# Designing a minibinder against an archaeal DUF4258 protein

The site on this archaeal DUF4258 domain-containing protein poses a problem of mixed chemistry. Its strands expose nonpolar and aromatic side chains, while the surrounding helices and loops carry arginines and acidic residues. A binder has to cover the oily surface while accommodating charged groups that are costly to separate from water.

Target sequence: MLIDKIKEQILLNNYIITFHAHRRMDERGISTEDLVNLILDGSIIEDYPDSRPCPSALIAGRAGWRYCHAVVALCENHLRIITVYWPEDGEWKDNMTRRMN

Starting binder, 65 residues: MKFINLDGKKYAYIQESSSRYVELTIFKITDSGELDIILRIKFLLQDKSDDFDREDVEQLIKKLQ

Predicted starting complex, target first:
Amino acid sequence: MLIDKIKEQILLNNYIITFHAHRRMDERGISTEDLVNLILDGSIIEDYPDSRPCPSALIAGRAGWRYCHAVVALCENHLRIITVYWPEDGEWKDNMTRRMN
Amino acid sequence: MKFINLDGKKYAYIQESSSRYVELTIFKITDSGELDIILRIKFLLQDKSDDFDREDVEQLIKKLQ
Repeated sequence: MLIDKIKEQILLNNYIITFHAHRRMDERGISTEDLVNLILDGSIIEDYPDSRPCPSALIAGRAGWRYCHAVVALCENHLRIITVYWPEDGEWKDNMTRRMN
Repeated sequence: MKFINLDGKKYAYIQESSSRYVELTIFKITDSGELDIILRIKFLLQDKSDDFDREDVEQLIKKLQ
């Protein structure tokens, strides 16, 4: 999965925020602008090859001064936002590497 | 396994959560009782607040139809 294709879908406004992601964004205080900015700045830090019907990935990028994570599915003609969250220090090193237990 | 009737069609879903990830599988149930996978989502869990509830699953099904 290529990050440039994901960013292209954002720039073309070809994305759908799922009901689940919208609820999480509201609960977590993450705006649509935060989501757009994190993806346009972002990099793929994990792949999820088992997702169907579309492959998915974890994107990490900046939303203002904070790193933010989004799980996205890249479908043929659009991007689906599965969830969005602020990474916790206990789970991530440098907001990019999942800590081992 | 949980069951959903939506617009006269039958579906089922399973959500598996570990300390590290969530995996959601949604099935369409055929007239013969077979389970056809229509969606599988797996991502790494930060906390339990990323679990999918029944309403989340229903909205996902509507988007796939």

All structures and binding effects here are computer predictions, not measurements. Each design is made from, and compared with, the best one so far, called the baseline. Residues belong to the binder unless marked as the target's.

1. How do F43→A, L44→R, D50→Q and E55→L alter the way the binder recognises the target? Result: Predicted recognition worsens, and the baseline stays. In strand 4, F43 lies against target Y48, V71, I82 and T83, and L44 against target E46, Y48 and R98. Loop residue D50 forms a salt bridge with target R28, while E55 in helix 1 touches target F19. The variant cannot be placed reliably. Losing a ring and an acid may matter, but no substitution is isolated.

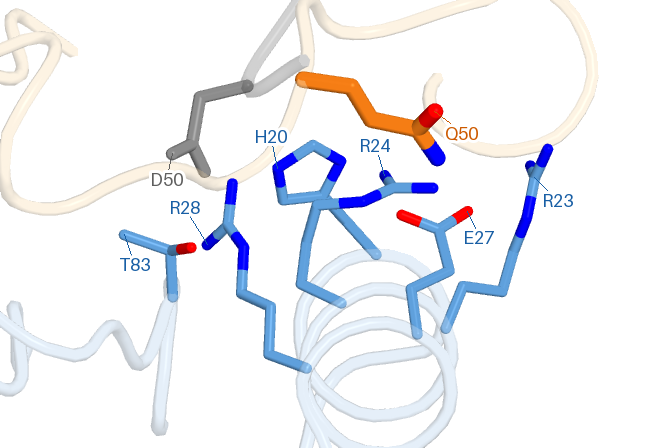
D50→Q, overlaid on the earlier pose near target H20, R28 and T83, with the old side chain gray, the new one orange and target residues blue. Throughout, dashed lines are the polar contacts of just the one model drawn; the description keeps to bonds found in a majority of the models.

2. Relative to the baseline, would L39→V, F43→Y, F52→Q and L64→I be expected to raise or lower binding? Result: Lower it, most likely, so none is kept. In the baseline, L39 grazes target R52, loop residue F52 rests on target H20, and helix residue L64 meets target P53. Tyrosine at 43 would bring a hydroxyl to a largely nonpolar patch, but without a dependable model of the complex the cause stays open.

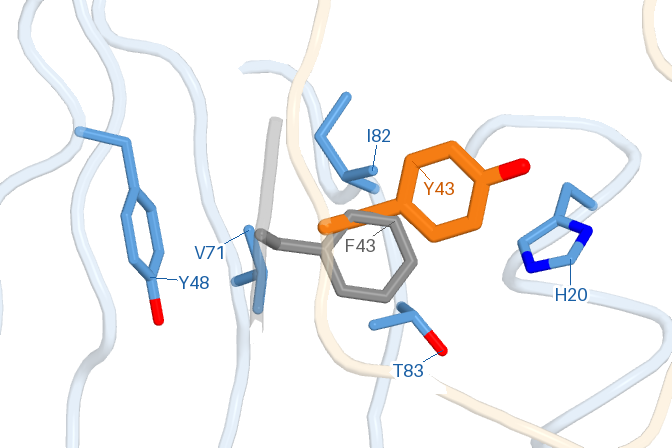
F43→Y, overlaid on the earlier pose beside target Y48, V71 and I82.

3. What's the verdict on D56→L? Result: Unfavourable, with weaker predicted binding, so D56 stays. From helix 1, the aspartate hydrogen-bonds to target H20 and pairs with the charge of target R23. A leucine side chain can do neither. Although the variant's binding geometry is uncertain, this lone change suggests that the polar contacts are worth more than added nonpolar surface.

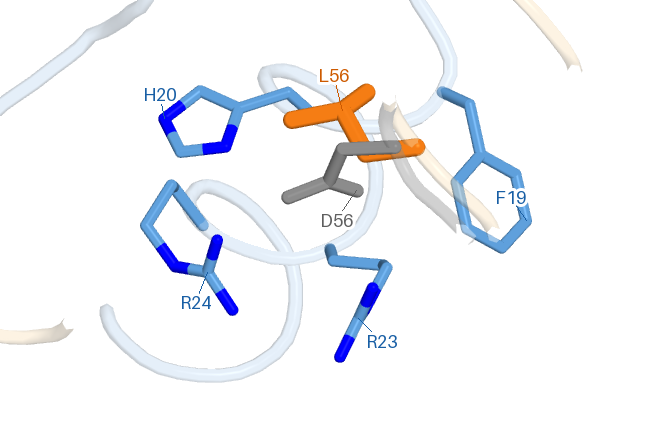
D56→L, overlaid on the earlier pose near target H20, R23 and R24.

4. Does L44→V hurt or help binding to the target? Result: Neither, by prediction, and the baseline keeps leucine. The smaller valine leaves target E46, Y48 and R98 for target L58, Y85 and W92. Meanwhile Y21 gains contact with target E46 and Y48, and F43 loses target T83. The gains and losses appear to cancel.

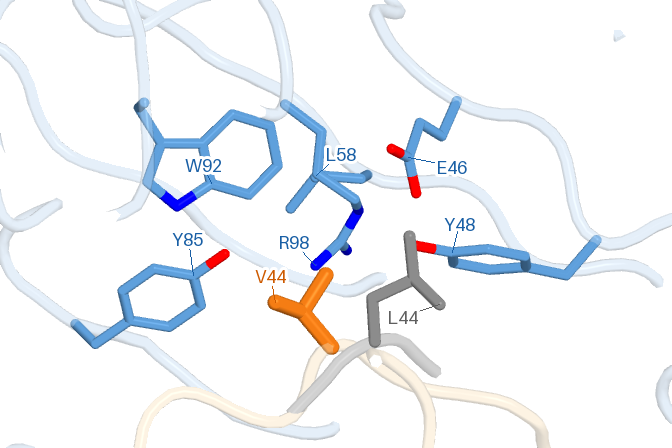
L44→V among target Y48, L58, Y85 and W92.

5. Is the design with F43→V, D50→Q, F52→T and L64→Y a gain or a loss for binding? Result: Seemingly a loss, as modelled, and it is set aside. It removes the rings that cover target V71 and I82 (F43) and target H20 (F52), neutralises the acid facing target R28, and enlarges the residue beside target P53. Any of these could contribute, and no trustworthy structure emerges to distinguish them.

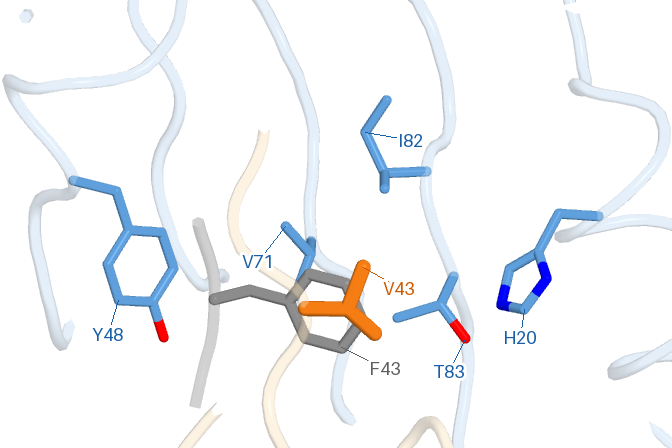
F43→V, overlaid on the earlier pose beside target V71, I82 and T83.

6. How does K63→E alter recognition of the target? Result: Predicted recognition improves, and this design becomes the baseline. The lysine in helix 1 only brushes target R80, a like charge. Glutamate forms a salt bridge and a backbone hydrogen bond with that arginine, rests against target T18 and hydrogen-bonds to the backbone of target F19. D56 also gains a salt bridge with target R24. Reversing the charge plausibly turns a poor neighbour into a partner.

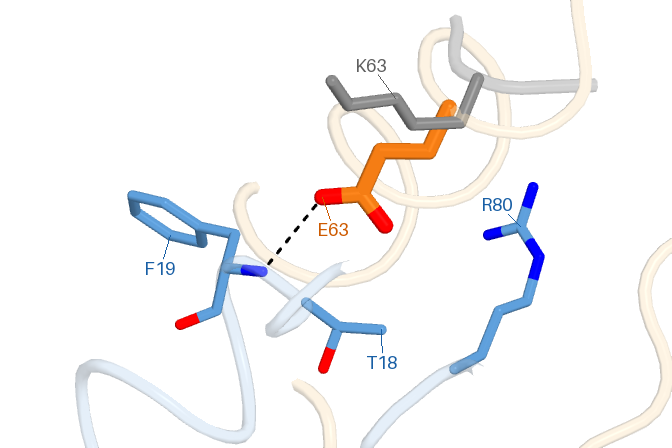
K63→E with target T18, F19 and R80.

7. Would S49→V be expected to raise or lower binding? Result: Lower it, most likely, so serine stays. In this baseline, loop residue S49 hardly reaches target R28, and valine makes no lasting contact, so the contacts explain little. Serine does hydrogen-bond to target R28 in the starting model, and a branched, nonpolar residue may suit this loop less well.

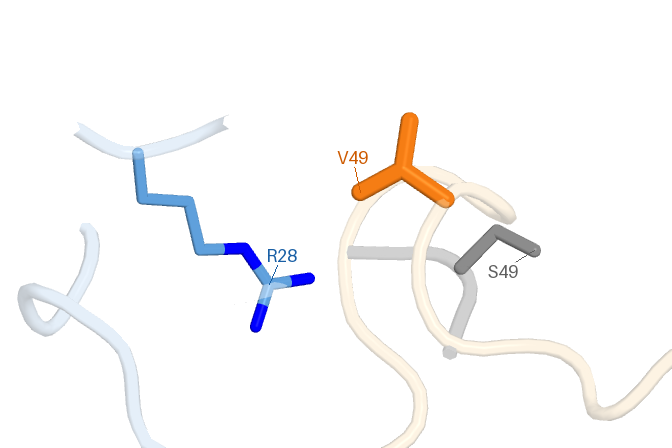
S49→V near target R28.

8. What's the verdict on R40→E, K42→T, F43→Y and D56→E? Result: Unfavourable, with much weaker predicted binding; the baseline holds. R40 pairs backbone to backbone with target R52, K42 skims target Y48 and S51, and F43 covers the nonpolar patch. D56 engages target H20, R23 and R24, where glutamate would keep the charge but change the reach. The variant has no reliable placement, and the loss cannot be assigned to one substitution.

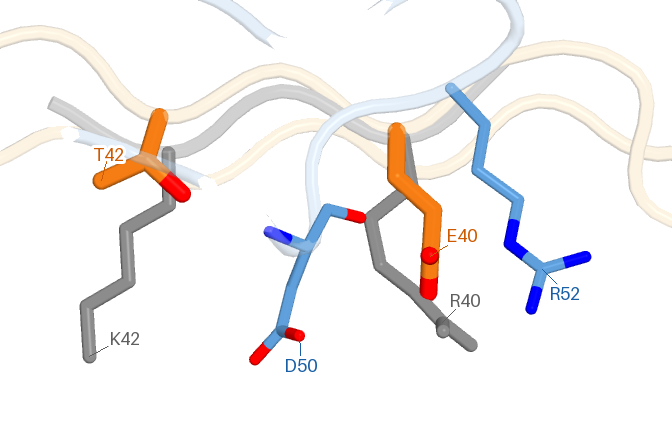
R40→E and K42→T, overlaid on the earlier pose near target D50 and R52.

9. Does L45→M hurt or help binding? Result: It helps greatly in the prediction, giving a new baseline. The leucine, in the loop after strand 4, only grazes target R98, and methionine has no stable partner. The gains lie elsewhere: Y21 hydrogen-bonds to target E46, I41 meets target I82, and the L44 backbone bonds to target Y85. The effect may be indirect, through the seating of the strand, since methionine's own contacts do not explain it.

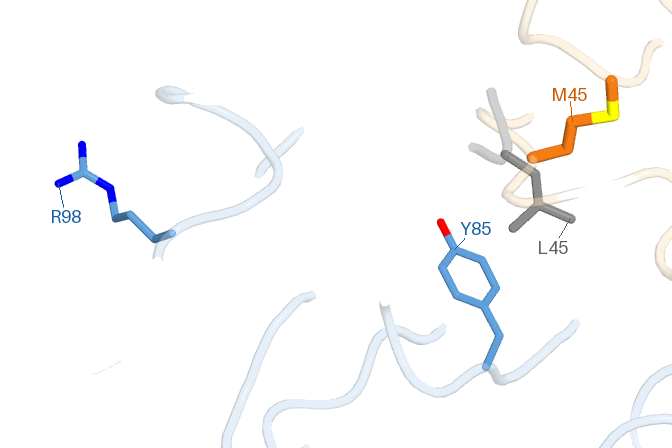
L45→M near target Y85 and R98.

10. Is E63→G a gain or a loss for binding? Result: A large predicted loss, so glutamate stays. Glycine gives up the contacts with target T18 and F19 and the salt bridge with target R80. Farther away, I41 loses target I82, and Q46 loses target W86 and E91. Both lysine and glycine fare worse here, which suggests that the acidic side chain itself is useful. Glycine may also loosen the helix.

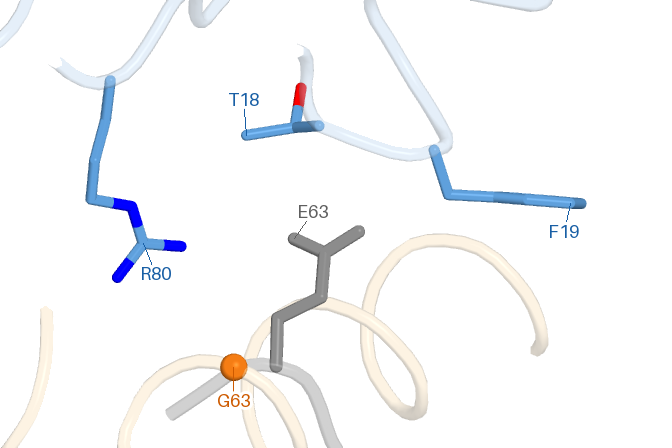
E63→G with target T18, F19 and R80.

11. How does F43→I alter the way the binder recognises the target? Result: Modelled recognition worsens sharply, and F43 is retained. Isoleucine still touches target V71 and T83 but misses target Y48 and I82. Nearby, the L44 backbone loses its hydrogen bonds to target Y48 and Y85, although Y21 and K42 now touch target Y48. Being nonpolar seems insufficient: the broad, flat ring apparently spans the patch as a branched chain cannot.

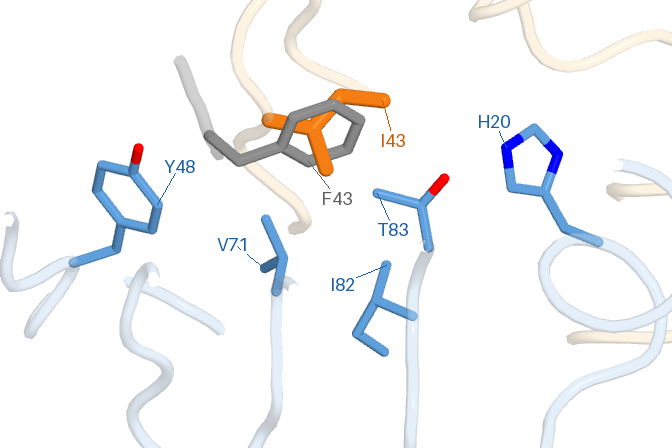
F43→I among target Y48, V71, I82 and T83.

12. Relative to the baseline, would Y21→K be expected to raise or lower binding? Result: Lower it, most likely by a wide margin, so it is dropped. Y21, in strand 3, lies against target E46 and hydrogen-bonds to it. Lysine could in principle pair with that acid, yet finds no steady partner. L44 also loses target L58 and Y85, while R20 gains a salt bridge with target E91 but approaches the like charge of target R98. An opposite charge alone does not secure a contact.

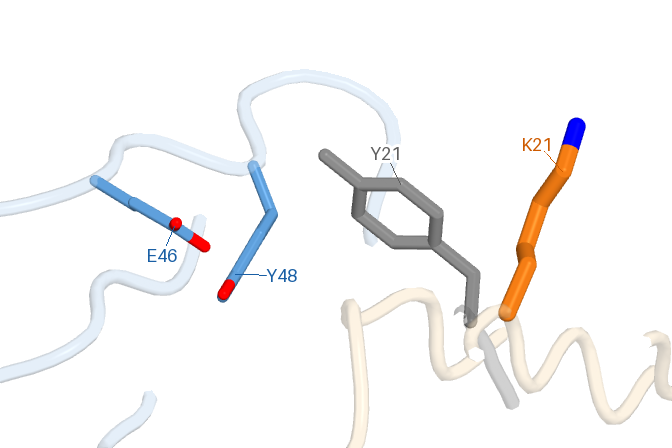
Y21→K beside target E46 and Y48.

13. What's the verdict on L44→K, D50→G, D53→R and Q59→F? Result: Unfavourable, with far weaker computed binding, and nothing is carried forward. In the baseline, L44 touches target L58, Q59 touches target F19, and D50 and D53 pair with target R28 and R23 respectively. Removing those acids and adding positive charge probably suits the arginine-rich surface poorly. This remains an inference, as the changes come together and the variant's placement is uncertain.

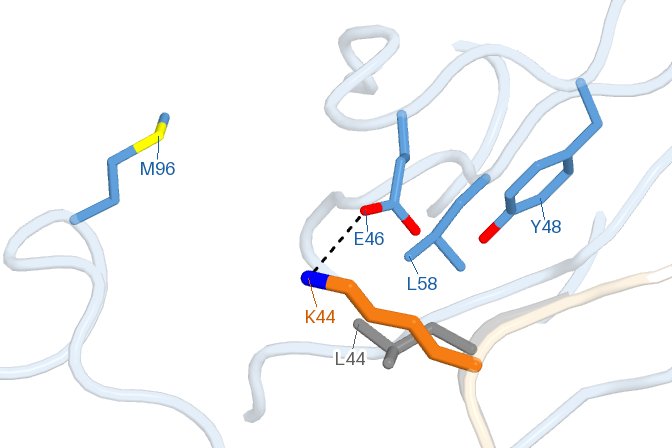
L44→K near target E46, Y48 and L58.

14. Does Y21→S hurt or help binding? Result: It hurts, by prediction, and tyrosine stays. Serine keeps a hydroxyl but loses the hold on target E46. L44 again parts from target L58 and Y85, and new salt bridges, from R20 to target E91 and from K42 to target D50, do not appear to compensate. Taken with lysine, this suggests that tyrosine's ring and reach both matter.

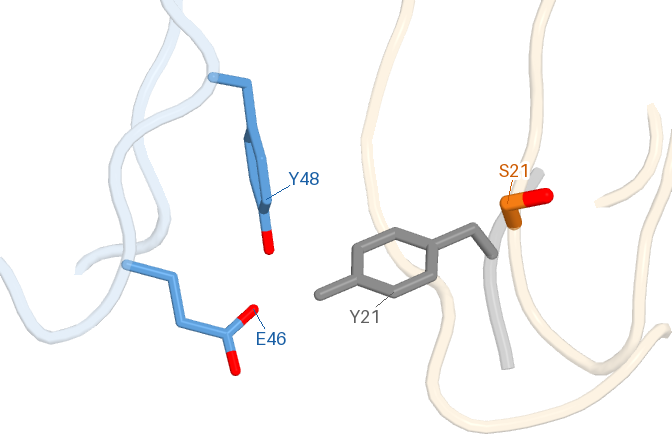
Y21→S beside target E46 and Y48.

15. Is the design with R20→K, L39→F, L44→P and M45→R a gain or a loss? Result: Seemingly a gain in predicted binding, and it becomes the baseline. Where loop residue R20 has no steady contact, K20 pairs with target E91 and hydrogen-bonds with target R98 and R99, despite nearby like charge. F39 reaches target P53, and the R45 backbone bonds to target R98. P44 gives up leucine's backbone hydrogen bonds but nestles against target Y85 and W92 as well as target L58. Together these seem to outweigh F43 leaving target Y48 and D50 losing its hydrogen bonds to target H20 and T83, though no substitution earns the credit alone.

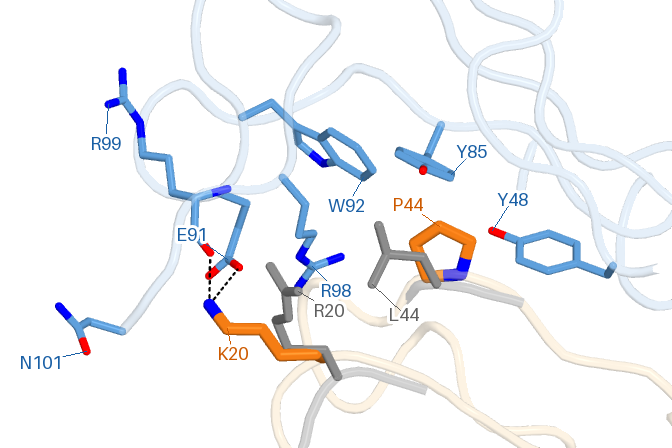
L44→P and R20→K with target Y85, E91, W92, R98 and R99.

16. How does R40→W alter recognition of the target? Result: Predicted recognition is about unchanged, and the baseline keeps arginine. The backbone hydrogen bond with target R52 survives, and tryptophan leans on target D50 and S51. F39 and L64 gain contacts, while Y21 loses target E46 and K20 loses target R99. A position that works largely through its backbone may tolerate quite different side chains.

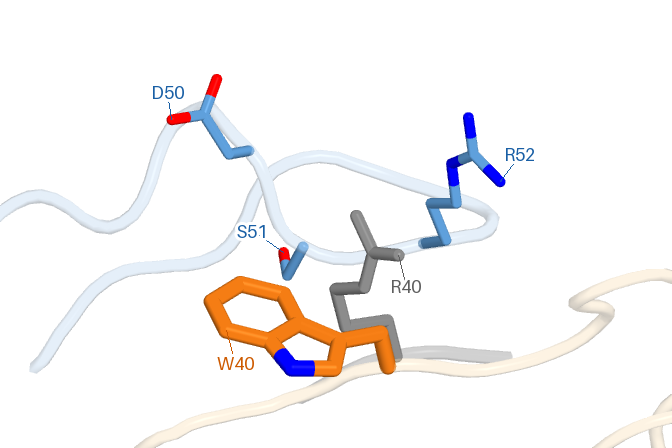
R40→W beside target D50, S51 and R52.

17. Would Y21→R, P44→L, Q46→F and S49→D be expected to raise or lower binding? Result: Lower it substantially, most likely, so the baseline stands. Loop residue Q46 hydrogen-bonds to target W92 and the backbone of target W86 and E88, whereas phenylalanine merely touches target E88. R21 trades target E46 for the like charge of target R98, and D49 loses serine's hydrogen bonds with target R24 and R28. L44 keeps target L58 and W92. The lost polar contacts are a plausible cause, but the individual effects cannot be separated.

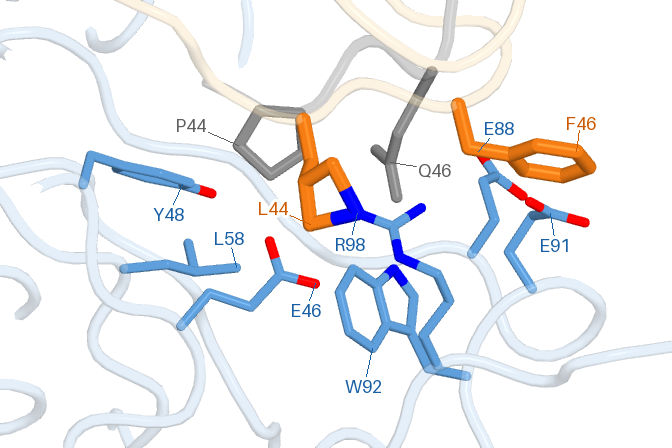
Q46→F and P44→L among target L58, E88, W92 and R98.

The best overall is design 15, predicted to bind far better than the start. It carries R20→K, L39→F, L44→P, L45→R (by way of methionine) and K63→E.

Final sequence: MKFINLDGKKYAYIQESSSKYVELTIFKITDSGELDIIFRIKFPRQDKSDDFDREDVEQLIKELQ

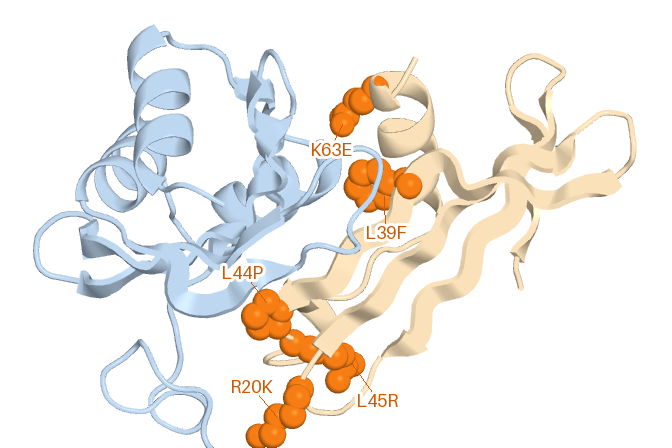
The whole final complex, with the target pale blue, the binder pale orange and the side chains that differ from the start as orange spheres.

The predictions favour a binder that lays strand 4 across the target's nonpolar surface. Phenylalanine is preferred at 43, over target V71, I82 and T83; every design replacing it fares worse, though only isoleucine is tested alone. Position 44 accepts nonpolar leucine, valine or proline, while position 40 can take arginine or tryptophan and keep its backbone bond to target R52.

Around that core, the predictions favour acids facing the target's basic side: aspartate at 56 for target H20, R23 and R24, and glutamate at 63 near target T18, F19 and R80. Single substitutions also support tyrosine at 21, beside target E46, and serine at 49. The case for acidic D50 and D53, hydrogen-bonding Q46, and K20 opposite target E91 rests on modelled contacts and grouped changes. The changes to avoid, on these predictions, are removing the rings at 21 and 43, stripping acids from the face that meets the target's arginines, and putting nonpolar side chains in place of the polar ones at 46, 49 and 56.